The target is an anti-anti-sigma factor from Nonomuraea solani.

Target sequence: MYGRHPPLTDVTLVPHPLGLKVTGEIDYANRHVLAGALDQALQTGKQDLRLDLSGLTFIDVAGMRVIVAGAGRLPQGRRLILAPVSPQARRLLTLTGWRHASGLHMP

Starting nanobody, numbered sequentially along the chain: QVQLVESGGGLVQAGGSLRLSCAASGFTFNPLIIAWYRQAPGKEREWVAAIFVLIGDLKYADSVKGRFTISRDNAKNTVYLQMNSLKPEDTAVYYCYVSGRRSYWGQGTQVTVSA

Structure prediction before any mutation:
């Protein structure tokens, strides 16, 4: 991607098991789309929600906070499962200390 | 295969109005997220408005709140962006975005707002 803007973020539904797949980059221009998609998924099911971040090439701290806040809104016994994560997302979760945030699970 | 075709762009003087349409076609069209984005020359593409279909929520970027309205007509598989009180800063290519089990982008429609 020399000399180009990063790819646009895509957020898509994975039905079984219930989850979302996020590809591209998350920044100020699109984190509201991620937030809304999480809100929908959290309201439409009672099972653990899976979030596939393998195609995520970049996420900023505010974008990761959207994910962590979503996990924190889950009732006890329900988890937001980050599987798989990209190397950048894993490093950011480690640096922020959010790897073990309430409701969040990284297998 | 879903296809998205935007229309309704054009030239307009500041203070004017335009209505953008995004027609969707294809066998299975069950959107989860419907959004409009725009990209001004030399700038990154930015989110403008969205419908979160399952919860019925509408969201707008701060720069367009009170001036733009996103809507849809389910019978026509069409999404609209009503743009009122247009400003030169609204000049951009406007893109329709739809996401469900897959995501799709339209090719864009040019909106130019003259002073």
């Amino acid at each position: 991607m020399y000399g180009r803007h990063p790819p646009l973020t895509d957020v898509t539904l994975v039905p079984h098991p219930l989850g979302l797949k996020v590809t591209g980059e998350i920044d100020y221009a699109n984190r509201h789309v991620l937030a809304g998609a999480l809100d929908q998924a959290l309201q439409t099911g009672k099972q653990d929600l899976r979030l596939d971040l393998s195609g995520l090439t970049f996420i900023d701290v505010a974008g990761m906070r959207v994910i962590v806040a979503g996990a924190g809104r889950l009732p006890q016994g329900r988890r937001l499962i980050l599987a798989p994560v990209s190397p950048q997302a894993r490093r950011l979760l480690t640096l922020t200390g959010w790897r073990h945030a309430s409701g969040l699970h990284m297998p | 295969q879903v296809q998205l075709v935007e229309s309704g762009g054009g030239l307009v003087q500041a203070g004017g109005s335009l209505r953008l349409s995004c027609a969707a076609s294809g066998f299975t069209f069950n959107p989860l997220i419907i959004a409009w984005y725009r990209q001004a020359p030399g700038k990154e593409r930015e989110w403008v408005a969205a419908i979160f279909v399952l919860i019925g929520d509408l969201k707008y970027a701060d720069s367009v709140k009170g001036r733009f309205t996103i809507s849809r007509d389910n019978a026509k598989n069409t999404v609209y962006l009503q743009m009122n009180s247009l400003k030169p800063e609204d000049t951009a290519v406007y893109y329709c975005y739809v996401s469900g089990r897959r995501s799709y982008w339209g090719q864009g429609t040019q909106v130019t707002v003259s002073a």

All structures and binding outcomes here are computational predictions, and none has been measured.

The first step is F52M, in the nanobody's CDR2, where the phenylalanine lies against G36 of a target helix. The model suggests that this leaves affinity lower than before. Methionine reaches target G36 and Q40, but hydrogen bonds from nanobody W47 and Y97 to the target backbone disappear. A flat ring may seat the binder over the glycine better than a flexible chain does. The starting design remains the parent.

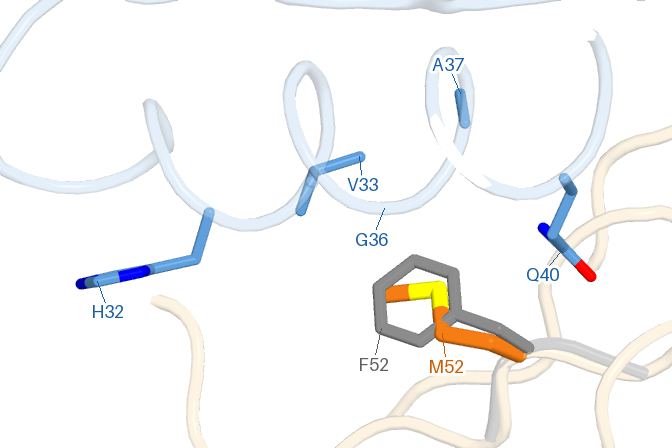
F52M near target G36 and Q40, with the old side chain gray, the new one orange and target residues blue. Here and below, any dashes link polar atoms that lie close in one sampled model; the text follows the consensus of the predictions, so the two can differ.

Next comes L54W, also in CDR2. The leucine contacts target Q40 and T44 and makes a backbone hydrogen bond to Q40. The substitution boosts predicted affinity. Tryptophan keeps those interactions and extends to target L13 and L18, probably burying more hydrophobic surface beside the helix. This variant becomes the parent.

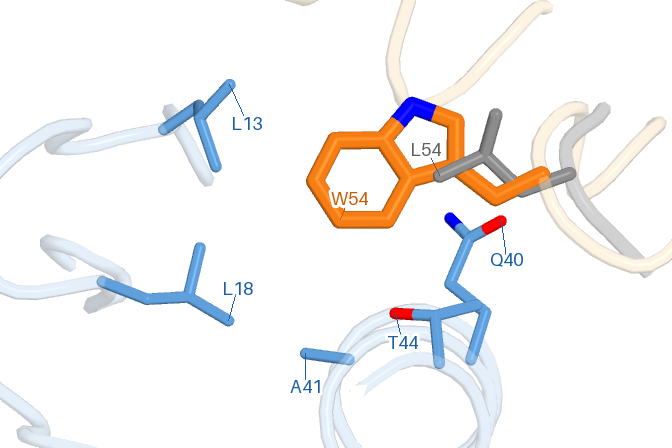
L54W with target L13, L18, Q40 and T44.

I55V shortens the neighboring residue, which rests on target Q40 and Q43. Relative to the parent, it seems to leave modelled complex formation unaffected. Valine touches the same glutamines, so isoleucine's extra carbon apparently adds little. The parent keeps I55.

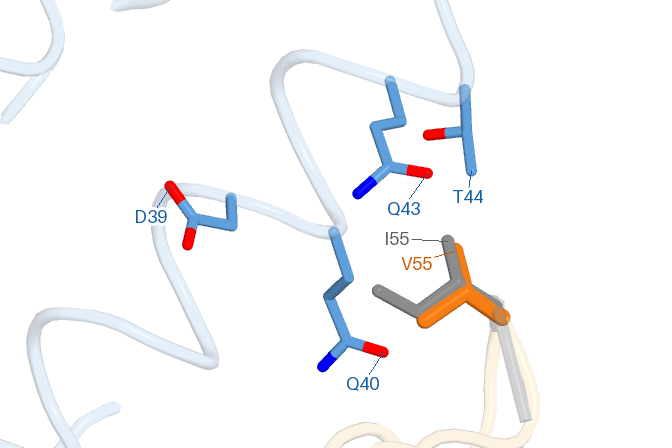
I55V beside target Q40 and Q43.

The following step combines F52Y, V53A and G100P. In the parent, F52 covers target V33, G36, A37 and Q40, the V53 backbone bonds to Q40, and G100 in CDR3 pairs its backbone with target L13. The variant's predicted binding falls far short of the parent's, and it is dropped. No reliable pose emerges. Proline could disrupt the backbone pairing, or the tyrosine hydroxyl could crowd the helix, but the effects cannot be separated.

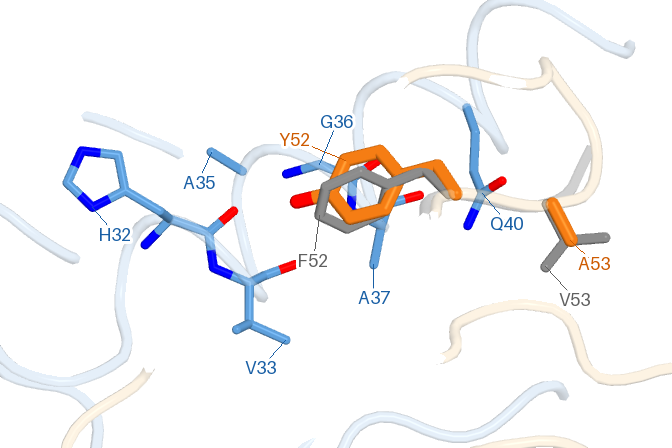
F52Y and V53A, with the variant laid onto the parent's pose near target V33, G36, A37 and Q40.

S99A changes a CDR3 serine that hydrogen-bonds to the backbone of target V11. The variant is predicted to lose affinity. Alanine only grazes target V11 and T12, and the bond is gone, which suggests that the hydroxyl helps fasten the loop to this strand. S99 stays.

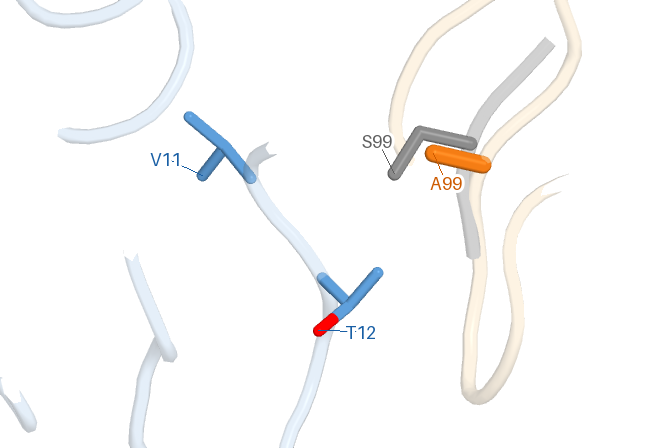
S99A beside target V11 and T12.

W54D puts an acid in place of the tryptophan lying against target L13, L18, Q40 and T44. Here, modelled binding gets worse. The nanobody adopts a different pose, in which the aspartate bonds to the backbone of target V61 and A62 but sits near the like-charged D60. A small, charged group is probably a poor match for the original leucine-lined patch. W54 is retained.

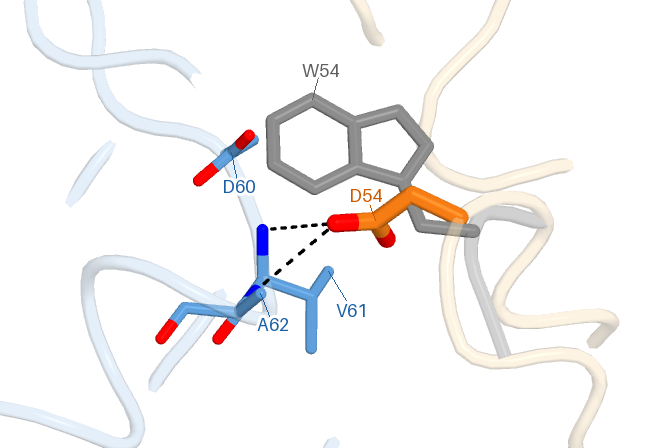
W54D near target D60, V61 and A62, with the parent laid onto the new pose.

Y97W, G100S and R101T then arrive together in CDR3. Y97 hydrogen-bonds to target D10 and the V11 backbone, G100 pairs with target L13, and R101 leans on target P15. The model puts affinity higher than before. W97 gives up the tyrosine's bonds and makes only faint contact, S100 preserves the backbone pairing, and T101 touches both L13 and P15. Threonine may fit that nonpolar surface more snugly, though no substitution can take the credit alone. All three pass into the new parent.

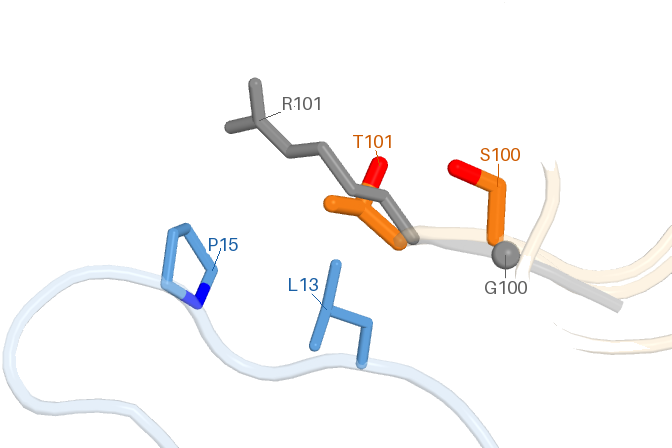
R101T and G100S with target L13 and P15.

The next combination is L32S, S99Y and S103G. Nanobody L32, in CDR1, nestles among target T12, L13, L20 and Q40, with a backbone bond to Q40, while S99 and S103 bond to target V11 and D10, respectively. These substitutions severely compromise predicted affinity, and the model cannot place the binder with confidence. Losing a hydrophobic anchor along with both serines is a plausible cause, although their shares are unknown. The parent stands.

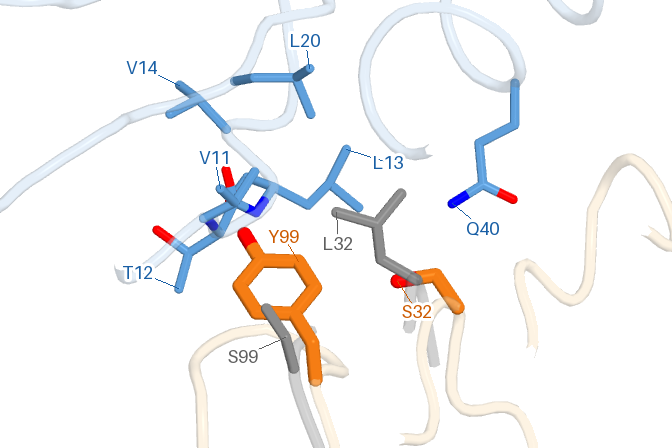
L32S and S99Y, with the variant laid onto the parent's pose near target V11, T12, L13, L20 and Q40.

I55R returns to the isoleucine on target Q40 and Q43. Relative to the parent, it appears to disfavor complex formation in the model. Arginine touches the same residues, so the contacts do not explain the drop. Since valine was tolerated, a compact, branched side chain may suit this spot better than a long, charged one. I55 stays.

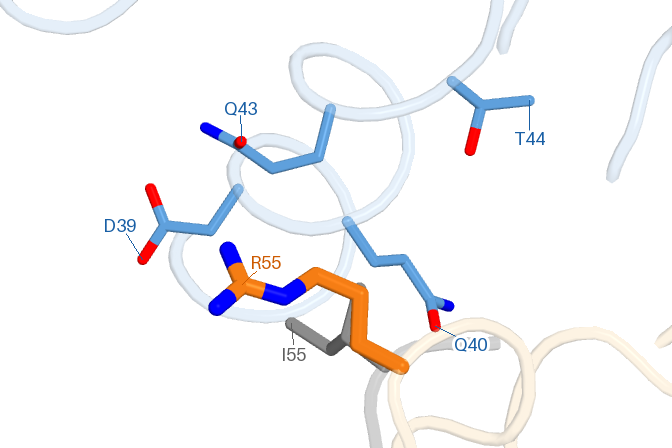
I55R beside target Q40 and Q43.

R102K exchanges basic residues at a CDR3 position that just brushes target T12. The variant's computed binding parallels the parent's. Lysine is equally peripheral, and although nanobody E44 now lies near the like-charged target D27, there is no evident cost. The substitution is not carried forward.

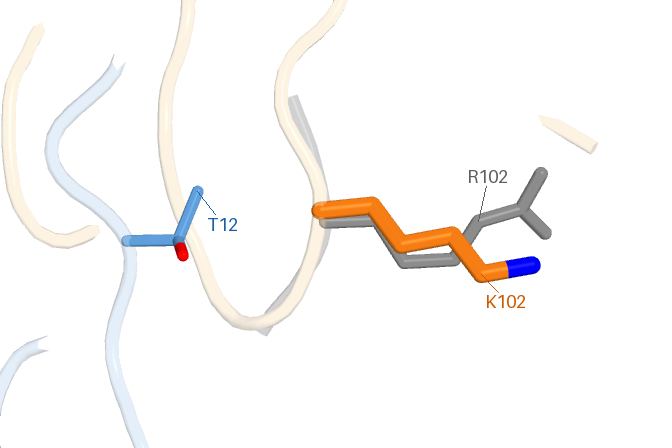
R102K near target T12.

V53P alters the CDR2 valine whose backbone bonds to target Q40. The variant gains predicted affinity. Proline lacks that bond and scarcely meets Q40, but the surrounding contacts shift: nanobody L32 trades packing against target Q40 for V11, nanobody I33 reaches target A37, and nanobody K59 meets target H32. The ring may stiffen the loop in a shape that seats its neighbors better. This becomes the parent.

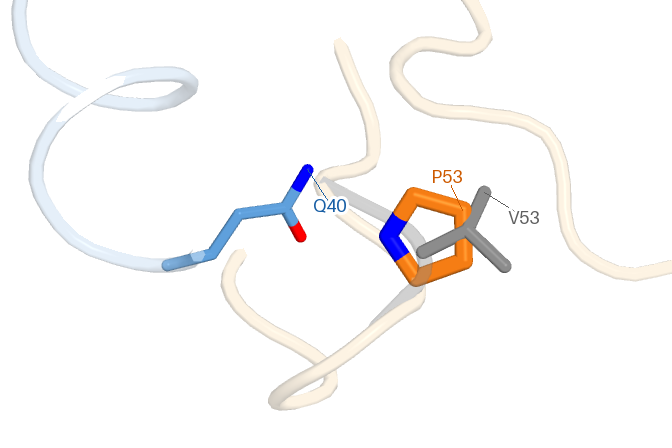
V53P beside target Q40.

R102K is tried again on this parent, where the arginine still only skims target T12. Predicted binding stays about where it was. Lysine skims T12 too, and nanobody W97 settles against target D10 with no apparent benefit. Position 102 seems indifferent to which basic residue it carries, and R102 remains.

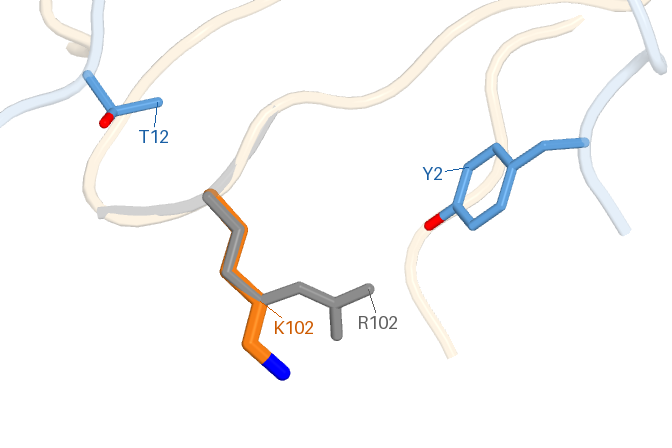
R102K in the P53 background, with target Y2 and T12.

F52N, W54F and W97V are made together. F52 covers target V33, G36, A37 and Q40; W54 now contacts target L13, Q40, A41 and T44; and W97 lightly touches target D10, V11 and V33. The model suggests that affinity ends up far lower than before, and it offers no dependable pose. Shrinking three aromatic residues at once probably removes too much packing, though the blame cannot be divided. None is kept.

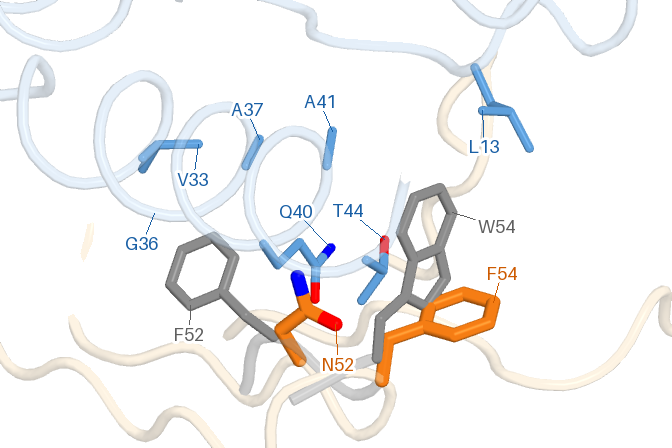
W54F and F52N, with the variant laid onto the parent's pose near target L13, G36, Q40 and T44.

Another step joins F52T, I55Y and S99Y, replacing the ring over target G36, the isoleucine on target Q40 and Q43, and the serine bonded to target V11. The combination sharply reduces predicted affinity, with no convincing placement of the binder. Threonine may cover too little of the helix, or either tyrosine may be too bulky, but nothing here isolates a cause. The parent is unchanged.

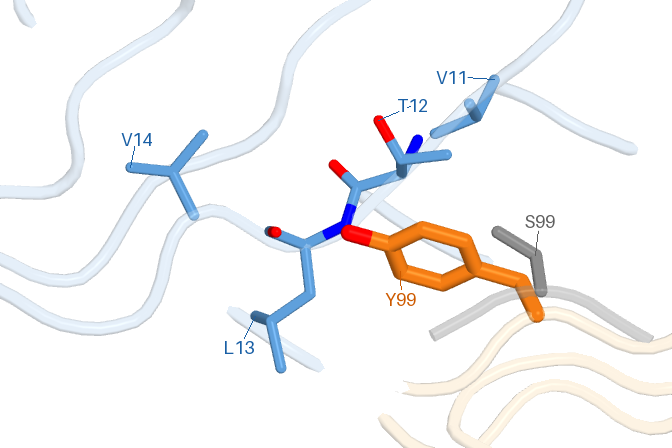
S99Y, with the variant laid onto the parent's pose near target V11, T12, L13 and V14.

F52H, on its own, swaps the ring lying across target V33, G36, A37 and Q40. Relative to the parent, it seems to strongly disfavor modelled complex formation, and no trustworthy pose is found. Histidine is aromatic but smaller and more polar. Taken with the methionine result, this suggests that the site wants both a flat shape and hydrophobicity. F52 stays.

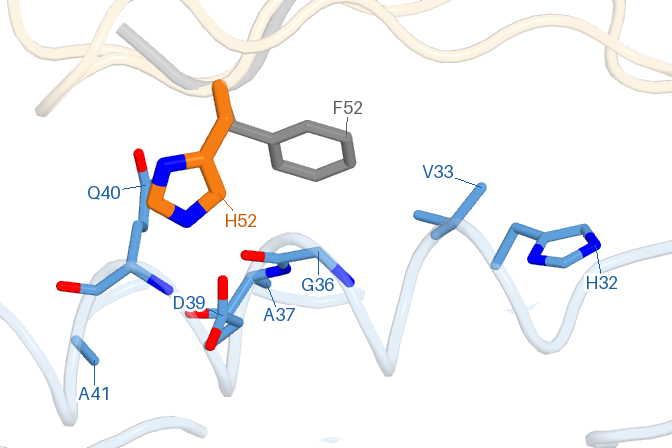
F52H, with the variant laid onto the parent's pose near target V33, G36, A37 and Q40.

S103L replaces the CDR3 serine that hydrogen-bonds to target D10. This variant's predicted binding underperforms the parent's. Leucine contacts target D10 and T12 without the bond, and nanobody I33 loses touch with target V11. Nonpolar bulk is probably a poor exchange for a hydroxyl beside a carboxylate, and S103 is retained.

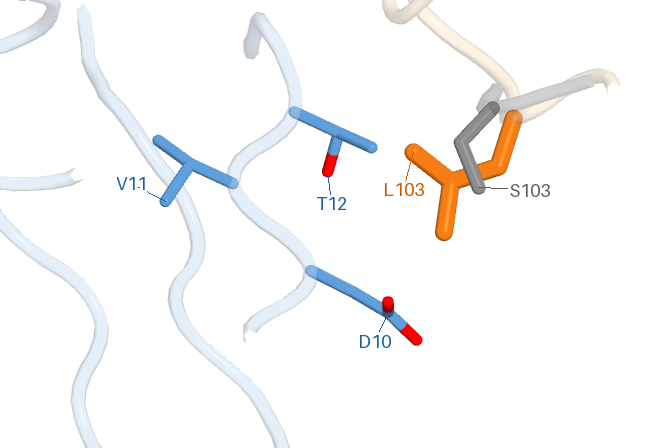
S103L beside target D10, V11 and T12.

The best design is therefore the parent established by V53P, carrying V53P, L54W, Y97W, G100S and R101T. It has a confidently modelled interface and is predicted to bind far better than the starting nanobody.

Final sequence: QVQLVESGGGLVQAGGSLRLSCAASGFTFNPLIIAWYRQAPGKEREWVAAIFPWIGDLKYADSVKGRFTISRDNAKNTVYLQMNSLKPEDTAVYYCWVSSTRSYWGQGTQVTVSA

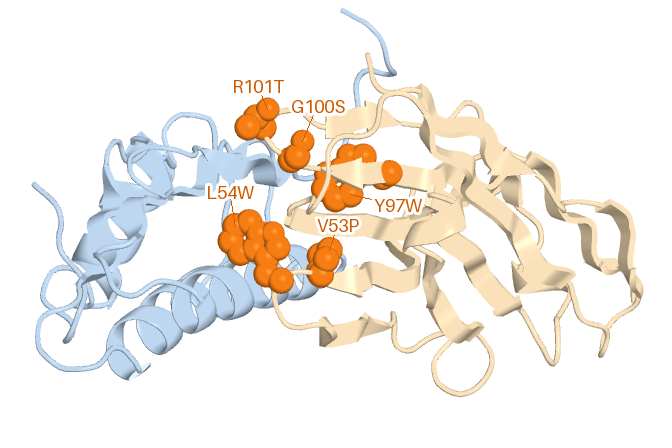
The final complex, with the target pale blue, the nanobody pale orange and the side chains that differ from the start as orange spheres.

For this target, the predictions favor hydrophobic cover of the helix around G36 and Q40, together with hydrogen bonds along the strand from D10 to L13. On the nanobody, that means phenylalanine at 52, proline at 53, a large nonpolar ring such as tryptophan at 54, and isoleucine or valine at 55. Nanobody L32 bridges strand and helix, though it was never changed alone. In CDR3, the model favors small hydroxyl-bearing side chains at 99 and 103 and retains the backbone pairing of residue 100 with target L13. W97, S100 and T101 are supported only as a set, while 102 takes arginine or lysine.

The substitutions to avoid, by these predictions, are polar or flexible replacements at 52, an acid at 54, arginine at 55, and nonpolar replacements for the serines at 99 and 103. Individual hydrogen bonds need not all be preserved, since those of nanobody V53 and Y97 were lost in variants expected to bind better.